Biochemist: The target is a transcriptional regulator LacI/GalR-like sensor domain-containing protein from Actinomycetota.

Target sequence: MALYPAVSSDHAQGSCEATAHLLSLGHQTVHHIAGPADSDPAMARAGGWRRTLEGAGIRAPEALHGDWSADSGYELGWRLAADPTVTSVFCANDEMAIGAIRAFFEAGRRVPEDVSVVRFDDLNVSAFLPTPLTTVHQDFHRMGEELVRLVVEQIRSTTRLSQPRVIIPPGLVVRGTTAAPSR

Starting minibinder: MSIVDQIRELLENPQDPDNQIQIIRLLKELLRIYMARAADDDDDDDDDDRVVIFQVLRKSIVFFFFYNIQ

This is the structural model for those sequences.
């Protein structure tokens, strides 16, 4: 796979934690608003979600693929809102989560009381939302420092790097958009 | 202020798109300086190794920004 030093979050593990959080609250499944099917980070996040459901003995619903935009999240949110059995959603990014939450609100579905929502990443704009979002947080400052360190070490060295894979685990930050299902 | 110091300062707000663009530019400049020093020193077969290292590091930079920053 990688023929180069790399620094990343563990996108699959972060998605696993988001999905496991929703299952631990008692939701019977987790729906996924995914990024584009041809996007590598989108597929890594969808993979973590799917494997977590399957590891719990749950047949994963079909992922709904948006294009990262709030408009796509809104359209897919309405599709989920039309199904009264949907109680939890993992959104692959902030903008699609914002769109989906608006769709739920317009459909009369309250977040988190009727539908729990977890998203990947933490946007500065979320501080202005009425309910702060439960999110998979990436430590970009620490990741950036590691990237600089690897580049500087290679520039100073006359030997090939040992090809480290620096994985900085993301962290689930539980906020106000997830709750047990109301039934 | 050194290139590394400038990158570290920009990393205080790594999700800012303008900072991301500038970090990429500065990382590329570090690699360019590395390649210039290599050309300065040699008449040997190290040039092929240095070109390979340069391309590897460009991949590491591209991977970081396209795979993690969404």
């Amino acid at each position: 796979m990688a023929l180069y030093p790399a620094v990343s979050s563990d996108h699959a593990q972060g998605s696993c934690e988001a999905t496991a959080h929703l299952l631990s609250l008692g939701h019977q499944t987790v729906h996924h608003i995914a990024g584009p099917a041809d996007s590598d980070p989108a597929m890594a996040r969808a993979g973590g979600w799917r494997r977590t459901l399957e590891g719990a003995g749950i047949r994963a619903p079909e992922a709904l693929h948006g294009d990262w935009s709030a408009d796509s999240g809104y359209e897919l949110g309405w599709r989920l809102a039309a199904d009264p059995t949907v109680t939890s959603v993992f959104c692959a990014n902030d903008e699609m989560a914002i769109g989906a939450i608006r769709a739920f609100f317009e459909a009369g579905r309250r977040v988190p009381e009727d539908v729990s929502v977890v998203r990947f990443d933490d946007l500065n704009v979320s501080a202005f939302l009425p309910t702060p979002l439960t999110t998979v947080h990436q430590d970009f400052h620490r990741m950036g420092e590691e990237l600089v360190r690897l580049v500087v070490e290679q520039i100073r060295s006359t030997t090939r790097l040992s090809q480290p894979r620096v994985i900085i685990p993301p962290g689930l930050v539980v906020r106000g958009t997830t709750a047990a299902p109301s039934r | 202020m050194s290139i590394v110091d400038q990158i570290r300062e920009l990393l205080e707000n790594p999700q800012d798109p303008d900072n991301q663009i500038q970090i990429i530019r500065l990382l590329k400049e570090l690699l360019r300086i590395y390649m210039a020093r290599a050309a300065d020193d040699d008449d040997d077969d190290d040039d092929d190794d240095r070109v390979v290292i340069f391309q590897v590091l460009r991949k590491s930079i591209v991977f970081f920004f396209f795979y993690n920053i969404q």

Structural biologist: Every structure and outcome here is computed rather than measured, with effects judged by comparing predicted interfaces.

Biochemist: What do Gln15→Gly and Phe63→Tyr do to the starting binder?

Structural biologist: They are predicted to weaken binding, and no reliable pose emerges. Glycine removes a loop side chain that rests on target Phe140. Tyrosine adds a hydroxyl where Phe63, in helix 3, meets target Tyr4, Ala6 and Ser8. Either could be responsible.

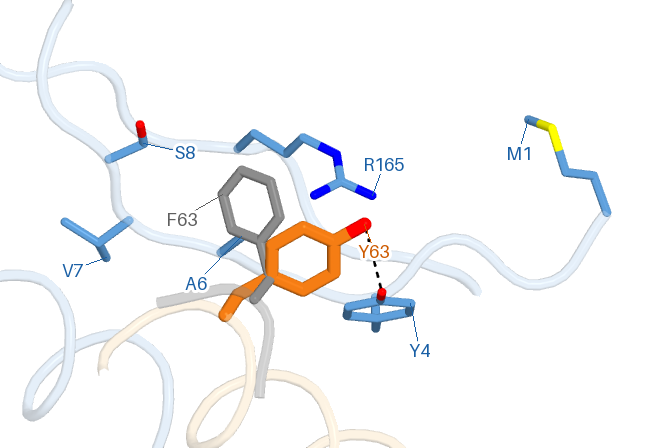
Phe63→Tyr near target Tyr4, Ala6 and Ser8, with the old side chain gray, the new one orange and target residues blue. Dashes in these pictures mark polar contacts in a single prediction; the text follows the consensus of the predictions, so the two can differ.

Biochemist: What about Leu11→Phe, Glu12→Asp and Tyr34→Leu?

Structural biologist: Computed binding goes down, with the binder's placement uncertain. In helix 1, Leu11 lies against target Gly144, where a ring may be too bulky, and Glu12 hydrogen-bonds to target His141, perhaps beyond aspartate's reach. Helix 2 also gives up the ring that covers target Ile155.

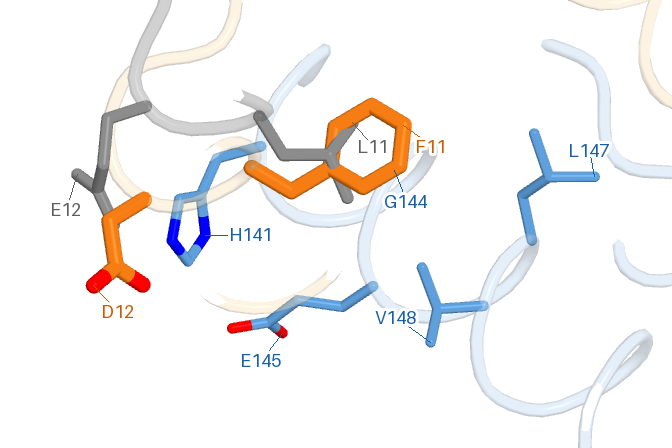
Leu11→Phe and Glu12→Asp beside target His141, Gly144 and Glu145.

Biochemist: And Val4→Ile, Leu11→Asn and Glu12→Thr?

Structural biologist: This candidate underperforms in silico and has no dependable pose. Val4 only grazes target Val148 and Val152, so I suspect the others: polar asparagine replaces leucine over target Gly144, and threonine may fall short of target His141.

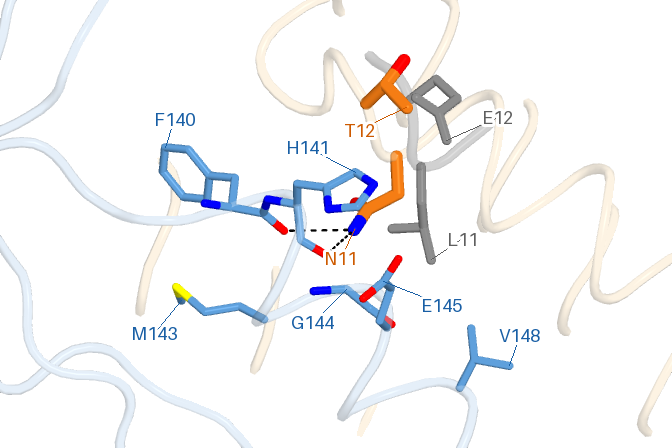
Leu11→Asn and Glu12→Thr near target Phe140, His141 and Gly144.

Biochemist: How do Val4→Glu and Leu30→His fare?

Structural biologist: They are predicted to destabilize the complex, leaving its geometry unresolved. Val4 borders two target valines, and Leu30, in helix 2, leans on target Ile155. Both replacements bring polarity to a greasy surface, a plausible cost.

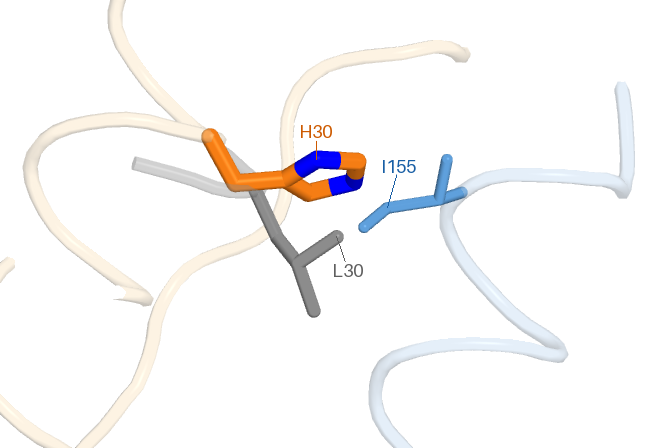
Leu30→His beside target Ile155, with the candidate overlaid on the baseline pose.

Biochemist: Suppose we take Ile7→Phe, Lys59→Ala and Ile69→Arg?

Structural biologist: Computed binding falls, and no arrangement is convincing. Ile7 touches target Val148, Lys59 lies along target Tyr4, and Ile69 meets target Phe140. Added bulk, lost packing or new charge could each matter.

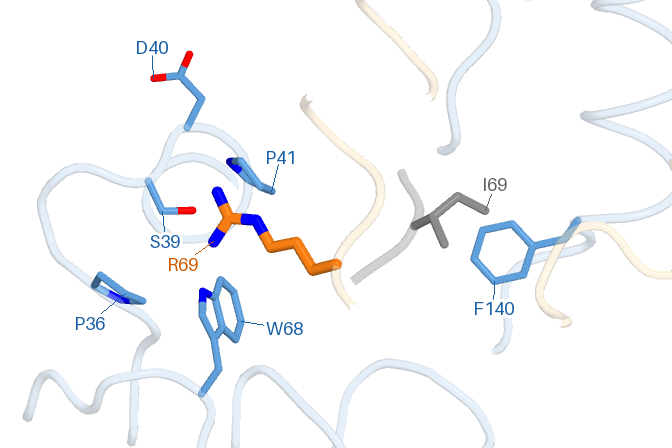
Ile69→Arg near target Pro41, Trp68 and Phe140, superimposed on the baseline pose.

Biochemist: What happens with Ser60→Met and Asn68→Ile?

Structural biologist: The pair is predicted to weaken binding, without a trustworthy pose. Both sit in helix 3. Ser60 hydrogen-bonds to the backbone of target Pro5, and Asn68 to target His11 and the backbone of target Val7 and Ser9. Hydrophobic side chains cannot replace those bonds, which probably explains the loss.

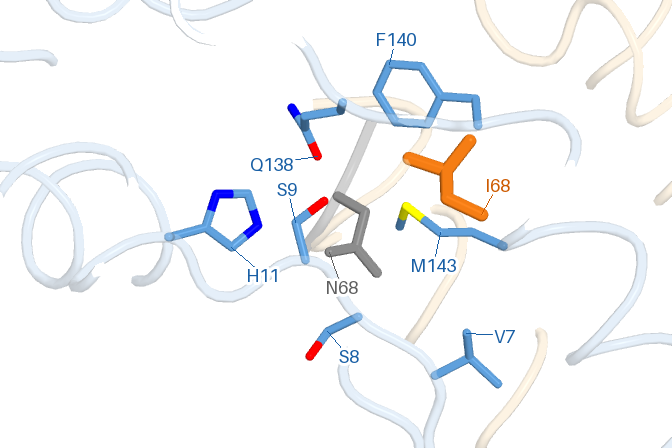
Asn68→Ile among target Val7, Ser9 and His11, placed on the baseline pose.

Biochemist: And Ile7→Leu with Glu12→Gln?

Structural biologist: They underperform in silico, and the docking is uncertain. Leucine shifts the branching next to target Val148, while glutamine removes the charge facing target His141. Shape or charge may matter even when size is preserved.

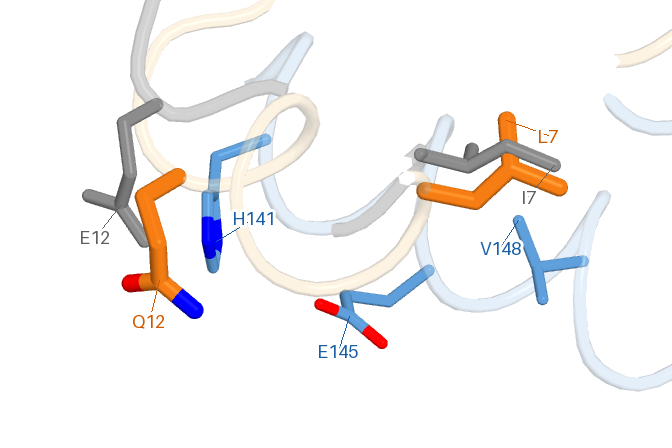
Glu12→Gln and Ile7→Leu near target His141, Glu145 and Val148, overlaid on the baseline pose.

Biochemist: What comes of Phe66→Ser and Ile69→Ala?

Structural biologist: They are predicted to strengthen binding, and this candidate becomes the baseline. Position 66, in helix 3, only brushes target Pro41 before and after. Position 69, in the tail, trades target Phe140 for Leu123. Smaller side chains may let this end settle more comfortably, though neither substitution is tested alone.

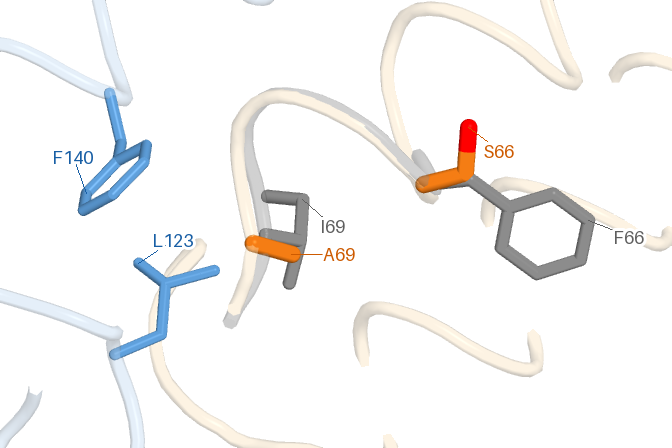
Ile69→Ala and Phe66→Ser, shown with target Leu123 and Phe140.

Biochemist: From there, what do Ile61→Met and Tyr67→Trp do?

Structural biologist: Computed binding drops sharply, and no credible pose remains. Ile61 has no steady target contact, whereas Tyr67 nestles among target Ser8, His11, Asp40 and Pro41. Tryptophan may overfill that site, although methionine could also disturb helix 3's packing.

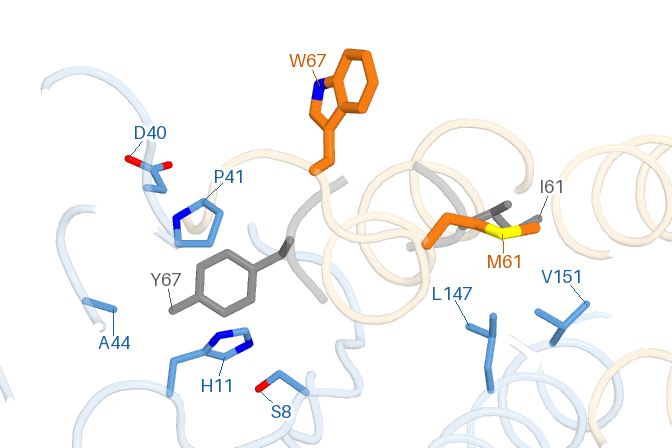
Tyr67→Trp and Ile61→Met near target His11, Asp40, Pro41 and Leu147, laid over the baseline pose.

Biochemist: How about Leu57→Ile and Phe65→Leu?

Structural biologist: The candidate underperforms badly in silico, with no well-defined placement. Leu57 sits against target Val151 and Gln154, and Phe65 skims target Leu147. Isoleucine branches nearer the backbone and may fit helix 3 poorly, while losing the ring might affect the binder's own fold.

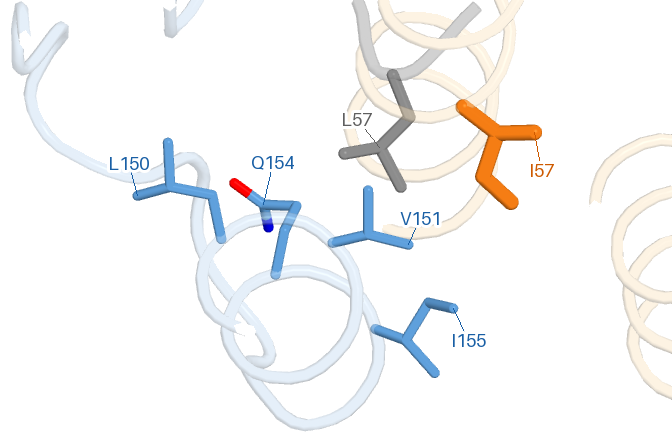
Leu57→Ile beside target Val151, Gln154 and Ile155, superimposed on the baseline pose.

Biochemist: What about Arg8→Leu, Gln15→Lys and Arg37→Glu?

Structural biologist: They are predicted to stabilize the complex greatly, and all three carry forward into the baseline. Leu8 gives up arginine's salt bridge to target Glu145 but packs against both that residue and target Val148, which binder Ile7 leaves. Lys15 keeps glutamine's contact with target Leu123 and adds salt bridges to target Glu95 and Asp121. Position 37 stays off the interface. Binder Leu11 also reaches target Leu147. Hydrophobic coverage and charge pairing plausibly share the credit.

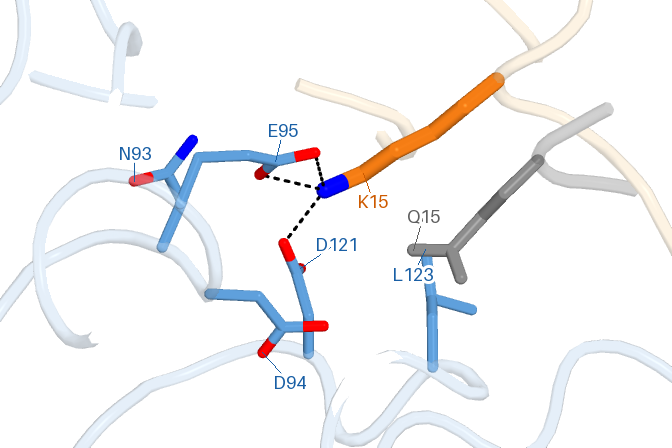
Gln15→Lys near target Glu95, Asp121 and Leu123, with the previous binder laid onto the new pose.

Biochemist: And Glu12→Asp, Ala38→Arg and Ala69→Leu?

Structural biologist: Computed binding goes down steeply. Asp12 loses target His141, making a backbone hydrogen bond with target Asn124 instead. Arg38, in helix 2, newly bonds to the backbone of target Ile155, and Leu69 presses on target Phe140, which alanine hardly reaches. Meanwhile binder Leu11 leaves target Leu147, and binder Leu30 leaves target Ile155. The gains apparently cannot offset the losses.

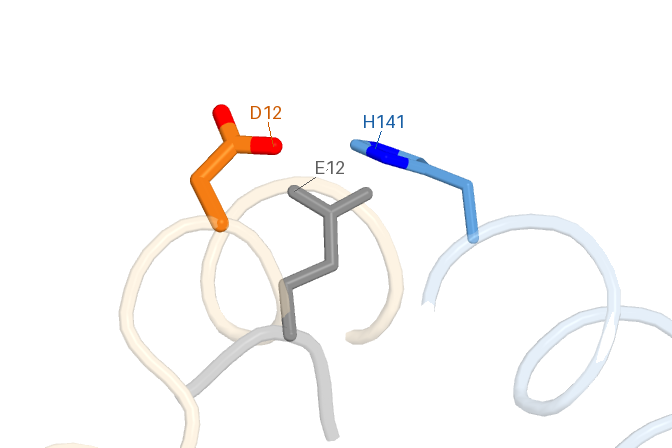
Glu12→Asp beside target His141.

Biochemist: What do Pro14→Val, Ala39→Ile and Ala69→Leu give?

Structural biologist: They are predicted to weaken binding substantially. Val14 loses proline's contact with target Phe140, loop position 39 stays clear of the target, and Leu69 meets target Leu123 and Phe140. The binder shifts, pulling its Leu11 off target Gly144 and Leu147. Leu69 appears in both this candidate and the previous one, so bulk there may displace helix 1.

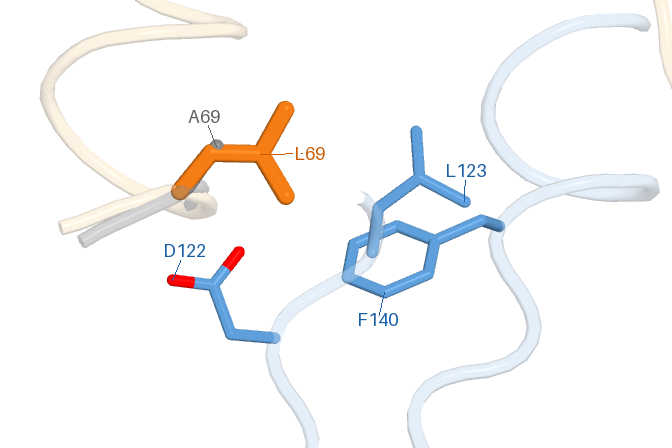
Ala69→Leu near target Asp122, Leu123 and Phe140.

Biochemist: How do Glu12→Asp, Pro14→Val and Val56→Asp compare?

Structural biologist: They underperform the baseline in silico. Asp12 again loses target His141, though Val14 retains target Phe140 here. In helix 3, Asp56 keeps target Tyr4 but exchanges packing on target Leu161 for a salt bridge to target Arg160. Binder Leu11 and Leu30 lose their packing too, suggesting that an extra charge pair is poor compensation.

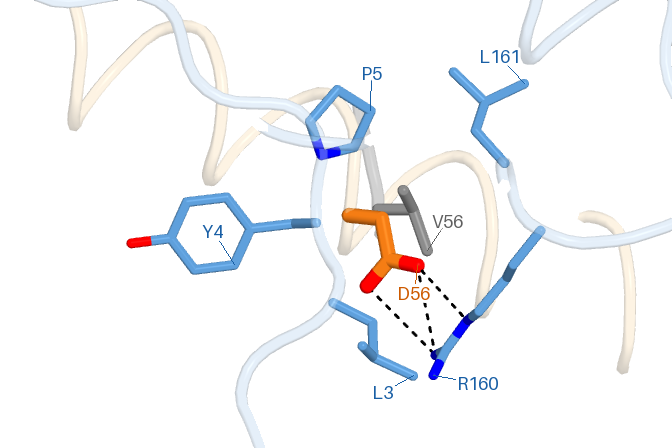
Val56→Asp among target Tyr4, Arg160 and Leu161.

Biochemist: What follows from Tyr34→Gln and Asp49→Arg?

Structural biologist: They are predicted to destabilize the complex severely, and the binder finds no reliable position. Tyr34 covers target Ile155 and Arg156 with a broad ring that glutamine lacks. Asp49 scarcely contacts target Thr158, but reversing its charge could unsettle helix 3.

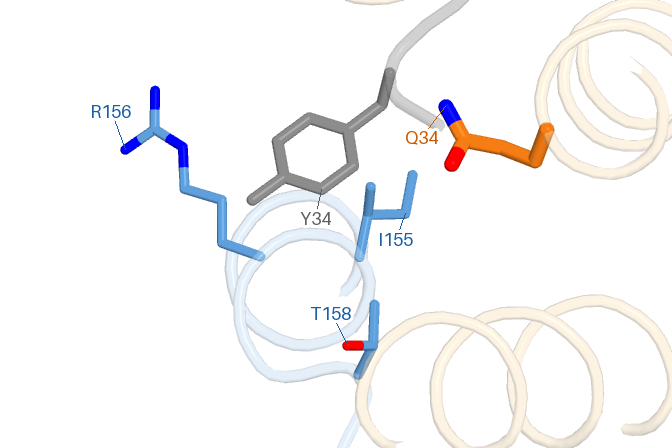
Tyr34→Gln near target Ile155, Arg156 and Thr158, overlaid on the baseline pose.

Biochemist: And Leu11→Met with Glu12→Met?

Structural biologist: Computed binding goes down. Met11 preserves the contacts with target Gly144 and Leu147, and Met12 still touches target His141 but loses the hydrogen bond. Binder Val4 and Ile7 gain packing on target Val148, so the missing bond is the likelier cause, though it is not isolated.

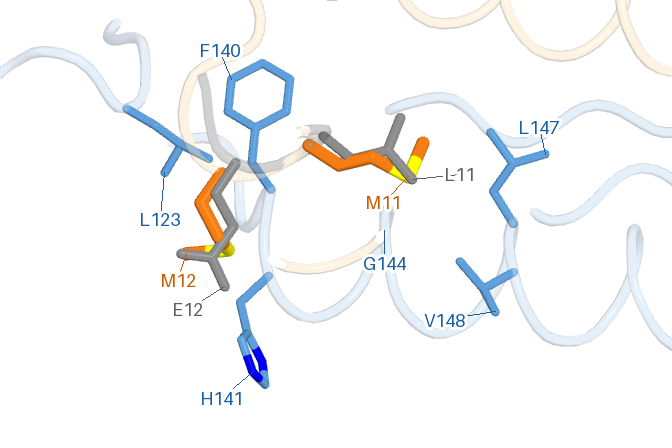
Leu11→Met and Glu12→Met beside target His141, Gly144 and Leu147.

Biochemist: Which design is best overall?

Structural biologist: The one carrying Arg8→Leu, Gln15→Lys, Arg37→Glu, Phe66→Ser and Ile69→Ala. It far outperforms the start in silico, with a confidently predicted interface.

Final sequence: MSIVDQILELLENPKDPDNQIQIIRLLKELLRIYMAEAADDDDDDDDDDRVVIFQVLRKSIVFFFSYNAQ

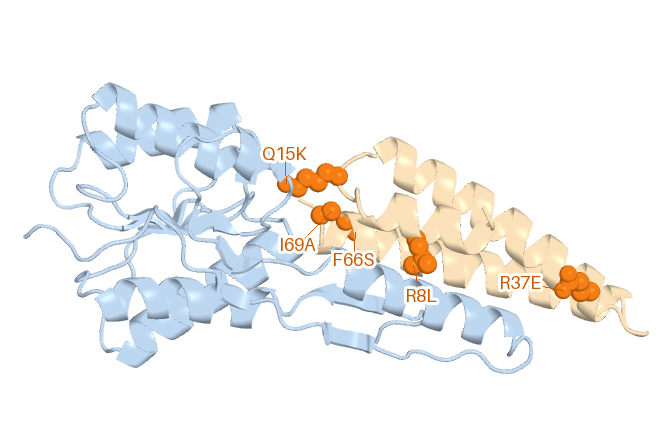
The final complex, with the target pale blue, the binder pale orange and side chains that differ from the start as orange spheres.

Biochemist: So what does this target want from a binder?

Structural biologist: The predictions favor hydrophobic packing along the target helix running from Phe140 to Arg156. The binder supplies Leu8 and Leu11 from helix 1, Pro14 from the following loop, Leu30, Leu31 and Tyr34 from helix 2, and Leu57 and Phe64 from helix 3. Binder Val56 and Phe63 cover target Tyr4, and binder Tyr67 fits beside target His11 and Pro41.

Polar groups are favored where they have specific partners: binder Ser60 and Asn68 for the target's backbone, binder Glu12 for target His141, and binder Lys15 for target Glu95 and Asp121. Small side chains appear to suit binder positions 66 and 69.

Because the substitutions come in groups, the cautions are inferences. The predictions argue against shortening or neutralizing binder Glu12, enlarging positions 67 or 69, removing the ring at 34, making 60 and 68 hydrophobic, or placing polar side chains at 11, 30 or 56.